A two-helix minibinder against a metal-sensitive transcriptional regulator

Target, a metal-sensitive transcriptional regulator from the Patescibacteria group: MCMEHSRFERHKKTIHHINRIEGQLKVLKRYITEDKPCHDIAHLTASVAESFNALKIRTLEGFVLHELTDKKTSEKKRKEKLTKIINLYK
Starting binder, 77 residues: MSKKERKIERMPDELIRIINKMGDLKEEIAALEAKLAAQGPDPGIDRAIASKKRKLEKLLKKFMKKAEKAIKAVAQQ

In silico complex, binder last:
Amino acid sequence: MCMEHSRFERHKKTIHHINRIEGQLKVLKRYITEDKPCHDIAHLTASVAESFNALKIRTLEGFVLHELTDKKTSEKKRKEKLTKIINLYK
Amino acid sequence: MSKKERKIERMPDELIRIINKMGDLKEEIAALEAKLAAQGPDPGIDRAIASKKRKLEKLLKKFMKKAEKAIKAVAQQ
């Protein structure tokens, strides 16, 4: 992951990821309207949930690179921010 | 110890050490990039920057793996 000028590129990749999730959601809606077996709906739902978890991790990369690694931040404040983001993303 | 200090102590020390190493690398890279901007092209400096960026990426991957585990552990409490 690159520094300042790569923030735009990370956002583009994040948007692409969101677009993939939108596609998954469309398929999930179709499964439900077509009354597909409950097992198939459950499997796709779990897959969508995993996709959102991956999205959360991608946004965490940006937070680490731009906020947590800022040398102007005190060690105490850095630990506090880390704890907050972990609890937010649980 | 205060409530805040106990929370800080429960945070994995390894995650903080990785963040500190990443911060140090970012400063070193910034200093080298500033040197290139002032002096013009220098293949030695370019190689040093590339090496430090690879190390930073490796540390970021390590941090992300451990952070994901910590997030899951908190979610299961």
């Amino acid at each position: 992951m690159c520094m300042e000028h790569s923030r735009f590129e990370r956002h583009k990749k994040t948007i692409h990821h969101i677009n993939r999730i939108e596609g998954q959601l469309k398929v999930l809606k179709r499964y439900i309207t077509e009354d597909k077996p409950c097992h198939d709906i459950a499997h796709l739902t779990a897959s969508v949930a995993e996709s959102f978890n991956a999205l959360k991790i991608r946004t965490l990369e940006g937070f680490v690179l731009h906020e947590l690694t800022d040398k102007k931040t005190s060690e105490k404040k850095r630990k506090e921010k880390l704890t907050k983001i972990i609890n937010l993303y649980k | 110890m205060s409530k805040k200090e106990r929370k800080i102590e429960r945070m994995p020390d390894e995650l903080i050490r990785i963040i500190n190493k990443m911060g140090d690398l970012k400063e070193e890279i910034a200093a080298l990039e500033a040197k290139l901007a002032a002096q013009g092209p220098d293949p030695g400096i370019d190689r040093a920057i590339a090496s430090k960026k690879r190390k930073l990426e490796k540390l970021l991957k390590k941090f992300m793996k451990k952070a994901e585990k910590a997030i899951k552990a908190v979610a299961q409490q």

No binding was measured for any of these proteins; the structures and the effects described both come from a structure prediction model.

The first mutant carried four replacements in the binder: lysine 7 to isoleucine, methionine 11 to isoleucine and lysine 26 to arginine in helix 1, and leucine 60 to phenylalanine in helix 2. In the starting design, Lys7 had no steady contact with the target. Met11 lay against target Leu82 and Thr83, and Leu60 against target Glu61, Val64 and Leu65. Lys26 packed on target Thr69 and hydrogen-bonded to it and to the backbone of target Leu65. The combination is predicted to be strongly deleterious. The model settled on no reliable placement, so new contacts cannot be described. Arginine keeps lysine's charge but is larger, and may not have fitted the same spot; the other three replacements could equally be to blame.

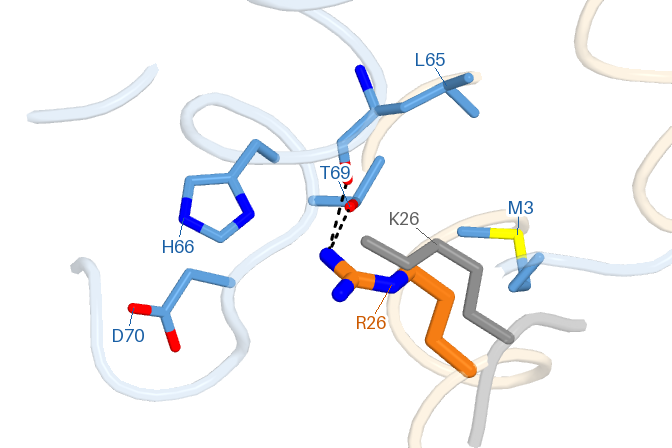
Binder lysine 26 to arginine, with the old side chain in gray, the new one in orange and target residues, including Leu65 and Thr69, in blue. Only one of the repeated predictions is pictured each time, with dashes for its possible hydrogen bonds; the text follows the consensus of the predictions, so the two can differ.

The next mutant, again built on the starting design, combined glutamic acid 27 to glutamine in helix 1 with phenylalanine 63 to valine in helix 2. Glu27 had packed on target Lys71, and Phe63 on target Val64 and Leu82. Predicted binding was stronger, and this double mutant became the reference. Gln27 still lay on Lys71, while the smaller Val63 kept Val64 but lost Leu82. Elsewhere, binder Asp13 gained a salt bridge with target Lys79, and binder Ile19 lost its packing on target Arg78 and Leu82. That new charge pairing may have helped, though the contacts do not show which replacement mattered.

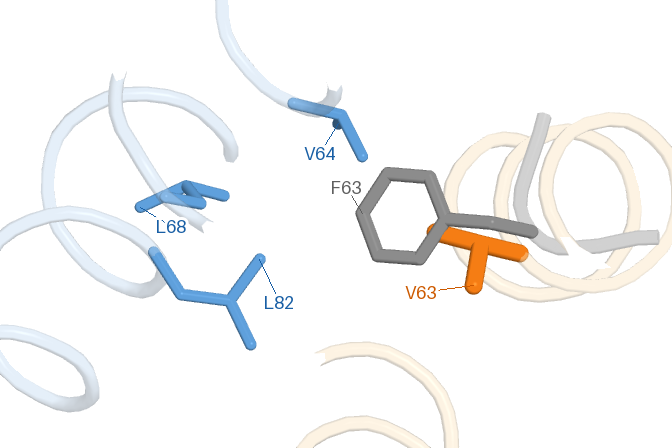
Binder phenylalanine 63 to valine, near target Val64, Leu68 and Leu82.

Asparagine 20 to histidine in helix 1 was then paired with alanine 70 to glycine in helix 2. In the reference, Asn20 hydrogen-bonded to target Arg78 and Ala70 packed on target Ile86. The modelled interaction became much weaker, and the reference stayed. No trustworthy pose emerged. Glycine has no side chain to offer Ile86, which may be part of the reason, but the effect of histidine cannot be separated from it.

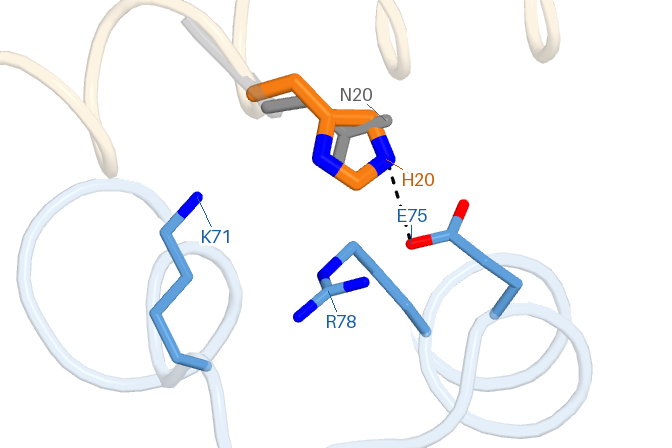
Binder asparagine 20 to histidine, near target Lys71, Glu75 and Arg78.

Four replacements followed together: leucine 15 to glutamine and glutamine 27 to aspartic acid in helix 1, and leucine 56 to isoleucine and methionine 64 to glutamine in helix 2. Before the change, Leu15 packed on target Leu82, Gln27 on target Lys71, Leu56 on target Leu65, and Met64 on target Ile57, Leu60 and Glu61. This mutant is predicted to bind far worse, and it was set aside. Asp27 did form a salt bridge with Lys71, and Gln15 still reached Leu82. Ile56, however, made only slight contact with Leu65, and Gln64 lost Leu60 while its side chain hydrogen-bonded to the backbone of Ile57. Polar glutamines in largely greasy surroundings are a plausible cost, one the new salt bridge did not offset.

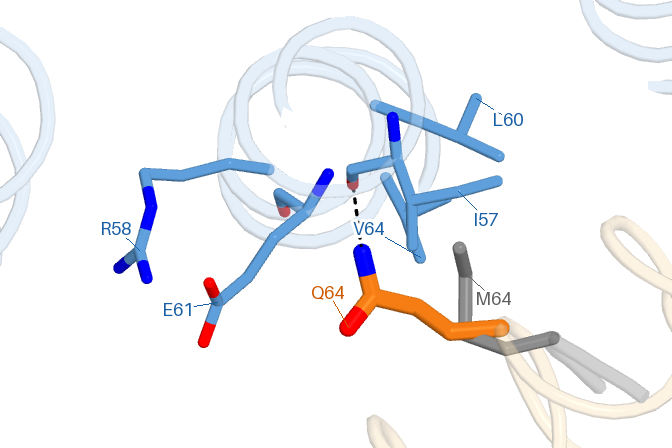
Binder methionine 64 to glutamine, near target Ile57, Leu60 and Glu61.

A single replacement came next, alanine 67 to tyrosine in helix 2. Ala67 had only grazed target Leu60. The change is predicted to be severely damaging, so the reference was kept. Yet Tyr67 packed on target Ile57, Leu60, Ile86 and Tyr89, and its side chain hydrogen-bonded to the backbone of Tyr89. Meanwhile binder Ile71 lost Ile86 and Tyr89, and binder Val74 lost target Lys90. The large ring probably took space that its neighbors had been using.

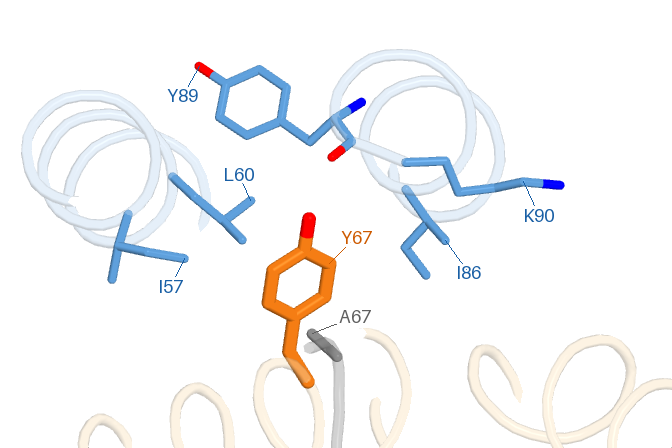
Binder alanine 67 to tyrosine, near target Ile57, Leu60, Ile86 and Tyr89.

The following mutant joined aspartic acid 13 to serine in helix 1 with leucine 56 to lysine, methionine 64 to isoleucine and alanine 75 to arginine in helix 2. Asp13 had a salt bridge with target Lys79, Leu56 packed on target Leu65, Met64 on target Ile57, Leu60 and Glu61, and Ala75 on target Lys90. Predicted binding was much weaker, and the reference did not change. With no dependable pose, the new contacts are unknown. Three of the four replacements made the binder more positive, which may suit a surface presenting Lys79 and Lys90 poorly; the share owed to each is unresolved.

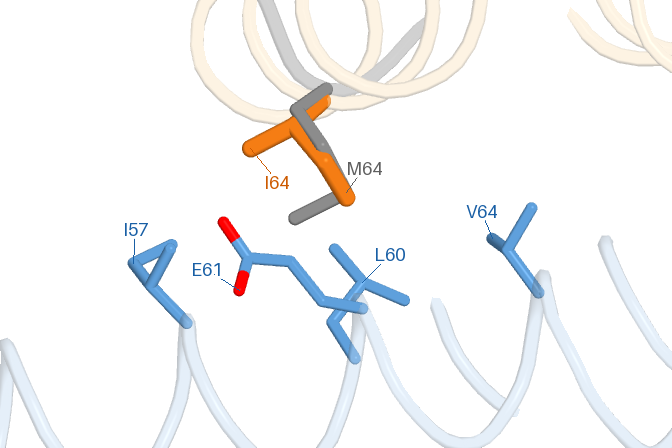
Binder methionine 64 to isoleucine, near target Ile57, Leu60, Glu61 and Val64.

Position 67 was revisited with alanine 67 to tryptophan alone, starting from the same light touch on target Leu60. This mutant is predicted to bind worse, though the drop was smaller than with tyrosine, and it was not carried forward. Trp67 packed on target Leu60, Leu82, Ile85, Ile86 and Tyr89, and binder Pro12 gained contacts with target Lys79, Thr83 and Ile86. In exchange, binder Met64 lost Ile57, and Ile71 lost Ile86 and Lys90. As with tyrosine, sheer bulk seems the likeliest problem.

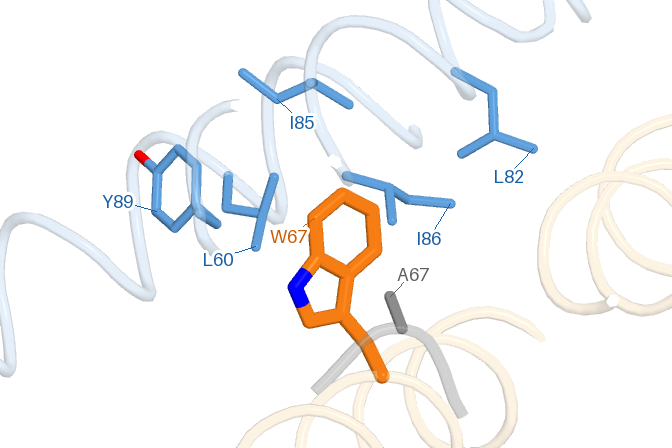
Binder alanine 67 to tryptophan, near target Leu60, Leu82, Ile85, Ile86 and Tyr89.

Lysine 4 to leucine in helix 1 was tested with isoleucine 71 to tryptophan in helix 2. Lys4 had no steady target contact, whereas Ile71 packed on target Ile86, Tyr89 and Lys90. The pair is predicted to be highly deleterious, and the reference remained in place. The model gave no clear placement. Tryptophan may be too large for the space isoleucine filled, but the pairing leaves that open.

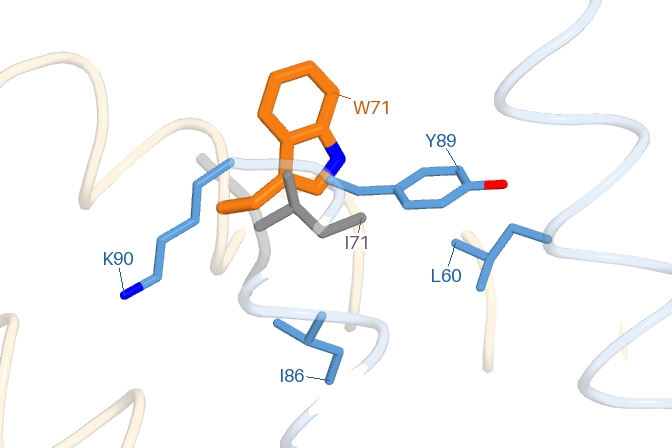
Binder isoleucine 71 to tryptophan, near target Leu60, Ile86, Tyr89 and Lys90.

Another fourfold mutant changed isoleucine 8 to glutamic acid, leucine 15 to tyrosine and methionine 22 to tryptophan in helix 1, and alanine 67 to glycine in helix 2. Ile8 had no steady target contact, Leu15 packed on target Leu82, Met22 on target Val64 and Thr69, and Ala67 barely met target Leu60. The modelled interaction again weakened greatly, and the mutant was dropped. Its pose was too uncertain to read. Two larger aromatic side chains may have crowded helix 1, but nothing here isolates them.

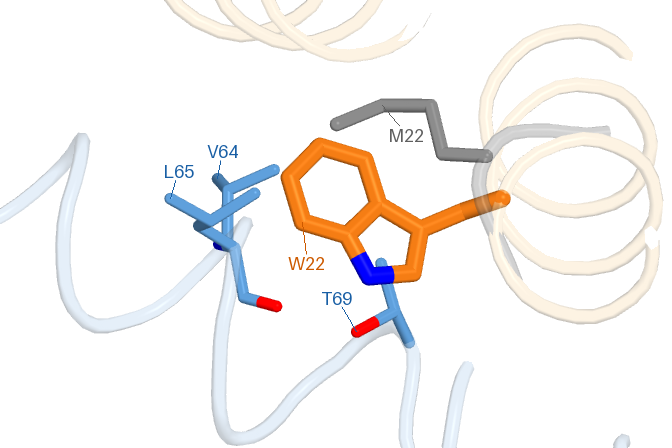
Binder methionine 22 to tryptophan, laid onto the earlier design's pose near target Val64, Leu65 and Thr69.

Methionine 22 to glutamic acid was then tried on its own, replacing the same packing on target Val64 and Thr69. It is predicted to be severely damaging, and the reference was retained. No new contacts could be assigned with confidence. Here the loss belongs to one replacement, and a charged side chain facing nonpolar Val64 is a reasonable explanation.

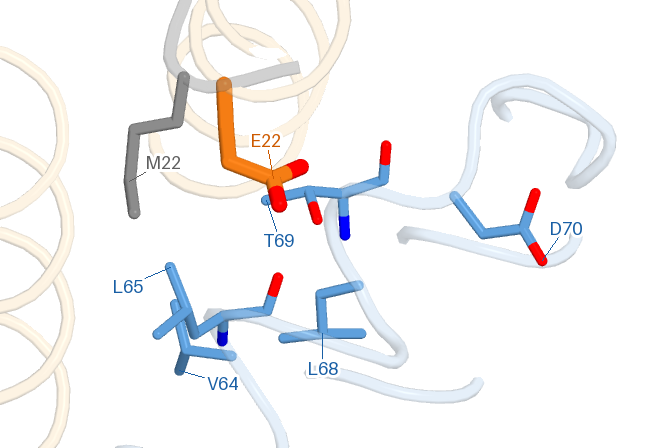
Binder methionine 22 to glutamic acid, laid onto the earlier design's pose near target Val64 and Thr69.

Isoleucine 19 to asparagine, also in helix 1, was another single replacement. In the reference, Ile19 packed on target Leu68 and Thr69. Predicted binding was far weaker, and the reference stood. Once more the pose was unreliable. Asparagine is smaller and polar, so it probably could not replace isoleucine's greasy contact with Leu68.

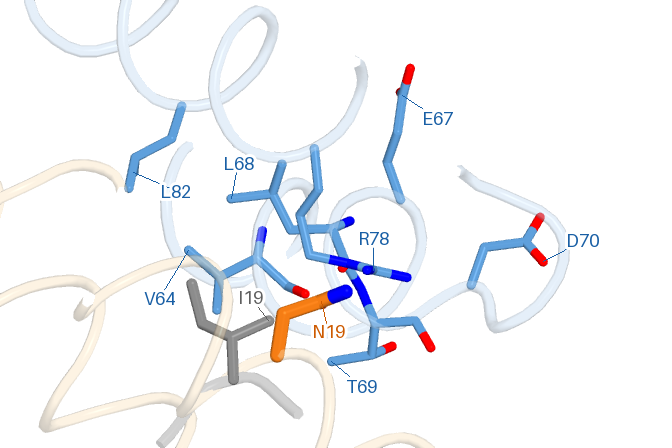
Binder isoleucine 19 to asparagine, laid onto the earlier design's pose near target Leu68, Thr69, Arg78 and Leu82.

The next mutant held methionine 11 to histidine, leucine 15 to alanine and glutamine 27 to glutamic acid in helix 1, and isoleucine 71 to leucine in helix 2. Met11 now had no steady target contact; Leu15 packed on target Leu82, Gln27 on target Lys71, and Ile71 on target Ile86, Tyr89 and Lys90. The set is predicted to bind far worse, so it was not adopted. His11 found no steady contact, Ala15 scarcely reached Leu82, Glu27 kept Lys71, and Leu71 lost Ile86. Thinner nonpolar packing, most simply from the small alanine, may account for the loss.

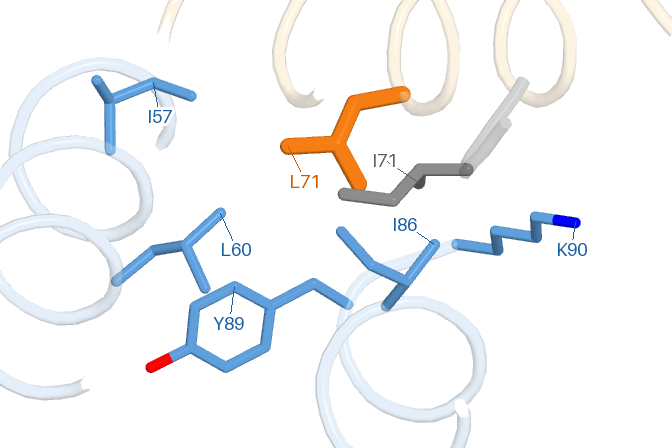
Binder isoleucine 71 to leucine, near target Ile86, Tyr89 and Lys90.

Proline 12 to glutamine in helix 1 was examined alone. Pro12 had no steady target contact in the reference. The replacement is predicted to be beneficial, and it was carried forward as the new reference. Gln12 packed on target Leu82 and Ile86 and hydrogen-bonded to target Thr83. Binder Leu60 also gained target Leu65, and binder Val74 gained Ile86. Glutamine's side chain can hydrogen-bond where proline's cannot, which probably contributed.

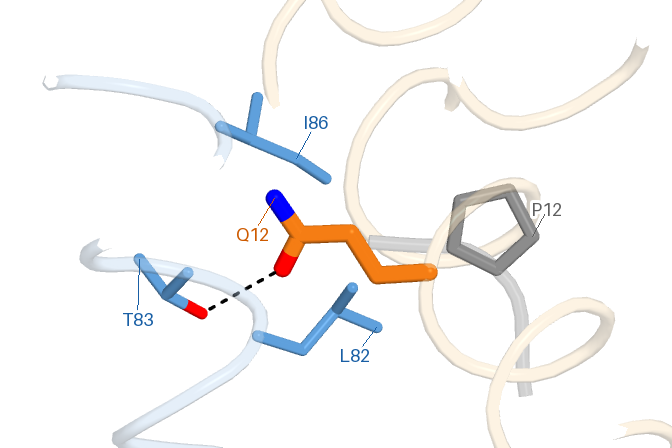
Binder proline 12 to glutamine, near target Leu82, Thr83 and Ile86.

On that background, glutamine 27 to glutamic acid in helix 1 was combined with valine 63 to phenylalanine, methionine 64 to valine and isoleucine 71 to methionine in helix 2. Gln27 had just brushed target Lys71, Val63 packed on target Val64, Met64 on target Ile57, Leu60 and Glu61, and Ile71 on target Ile86, Tyr89 and Lys90. The combination is predicted to be advantageous, and it became the reference. Glu27 packed on Lys71, Phe63 reached Leu60, Val64 and Leu82, Val64 of the binder kept Ile57 and Glu61, and Met71 held all three earlier contacts. Binder Ile19 regained Arg78 and Leu82, although Gln12 lost its packing on Leu82 and Ile86. Phenylalanine's larger nonpolar surface may have helped, but the gain belongs to the set.

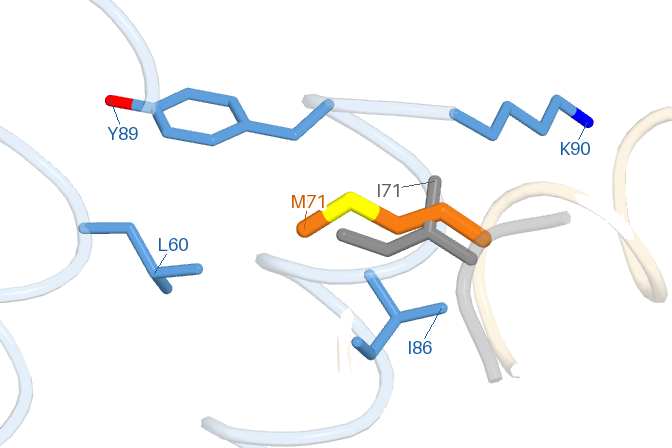
Binder isoleucine 71 to methionine, near target Ile86, Tyr89 and Lys90.

Isoleucine 19 to leucine in helix 1 and leucine 60 to phenylalanine in helix 2 were then introduced together. Ile19 packed on target Leu68, Thr69, Arg78 and Leu82, and Leu60 on target Glu61, Val64 and Leu65. This mutant is predicted to bind worse, and the reference was unchanged. Leu19 lost Leu82, Phe60 lost Leu65, and binder Lys26 lost its packing on target Met3 and Thr69. All the side chains remained nonpolar, so the difference in shape or size may be what mattered.

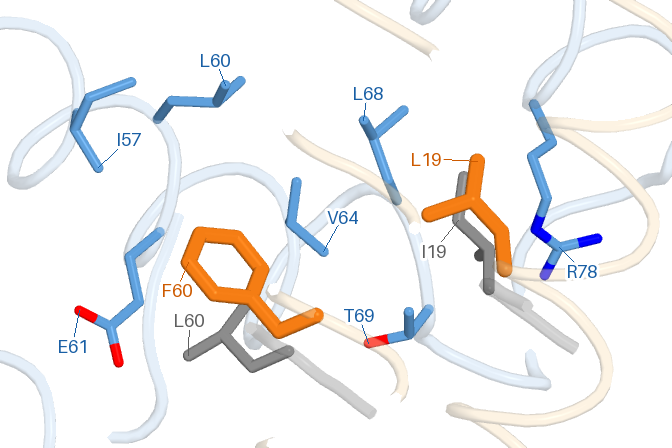
Binder isoleucine 19 to leucine and leucine 60 to phenylalanine, near target Glu61, Val64, Leu65, Leu68, Thr69 and Arg78.

The last mutant paired asparagine 20 to glutamic acid in helix 1 with methionine 71 to tryptophan in helix 2. Asn20 hydrogen-bonded to target Glu75, and Met71 packed on target Ile86, Tyr89 and Lys90. The modelled interaction became weaker, and the reference was kept. Glu20 sat close to Glu75, while Trp71 kept Met71's contacts and added target Lys56, Ile57 and Leu60. Repulsion between the two negative charges is a likely contributor, and the extra tryptophan contacts did not make up the deficit.

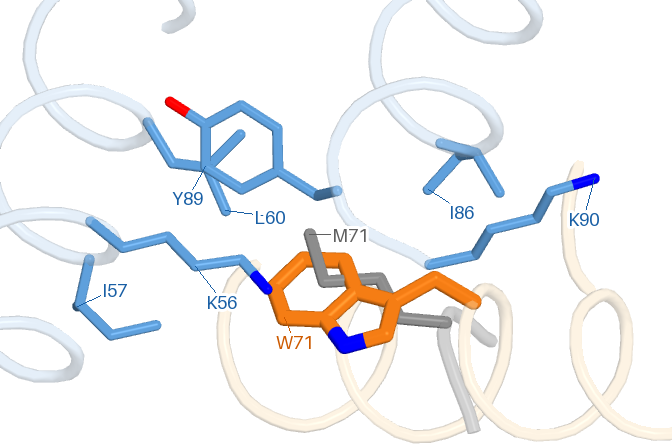
Binder methionine 71 to tryptophan, near target Lys56, Ile57, Leu60, Ile86, Tyr89 and Lys90.

The overall best design was therefore the one carrying glutamine 12, valine 64 and methionine 71, with Glu27 and Phe63 as at the start. It is predicted to bind far better than the starting design.

Final binder: MSKKERKIERMQDELIRIINKMGDLKEEIAALEAKLAAQGPDPGIDRAIASKKRKLEKLLKKFVKKAEKAMKAVAQQ

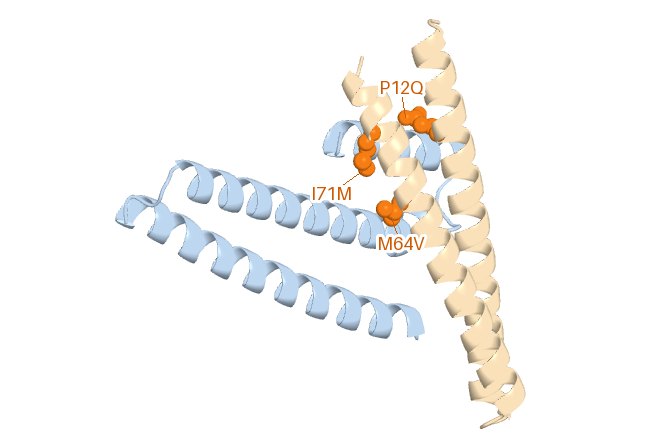
The whole final complex, with the target in pale blue, the binder in pale orange and the side chains that differ from the start as orange spheres.

Taken together, the predictions favor a binder whose two helices set nonpolar side chains against the target's greasy helical surface. In helix 1, Ile19 and Met22 have the clearest support: asparagine at 19 and glutamic acid at 22 were each severely damaging alone. A nonpolar residue is favored at both, and position 15, facing target Leu82, appears to want leucine, though its alternatives were only tested in company. Gln12 is favored on its own evidence, with a hydrogen bond to target Thr83.

In helix 2, the predictions favor keeping position 67 small, since tyrosine and tryptophan each hurt alone despite gaining contacts; glycine there was never isolated. Leu60, Phe63, Val64 and Met71 form the nonpolar face of the best design, but their individual worth is unproven. Valine at 63 also appeared in an improved design, and tryptophan at 71 appeared only in weaker ones.

Charge calls for matching. Acidic Asp24 and Glu27 suit target Lys71, although glutamine at 27 was also compatible with a gain. Near target Glu75, neutral Asn20 looks safer than glutamic acid, and added positive charge near target Lys90 is best treated with caution. Above all, more contacts did not reliably mean stronger predicted binding: a new side chain also has to leave its neighbors' contacts intact.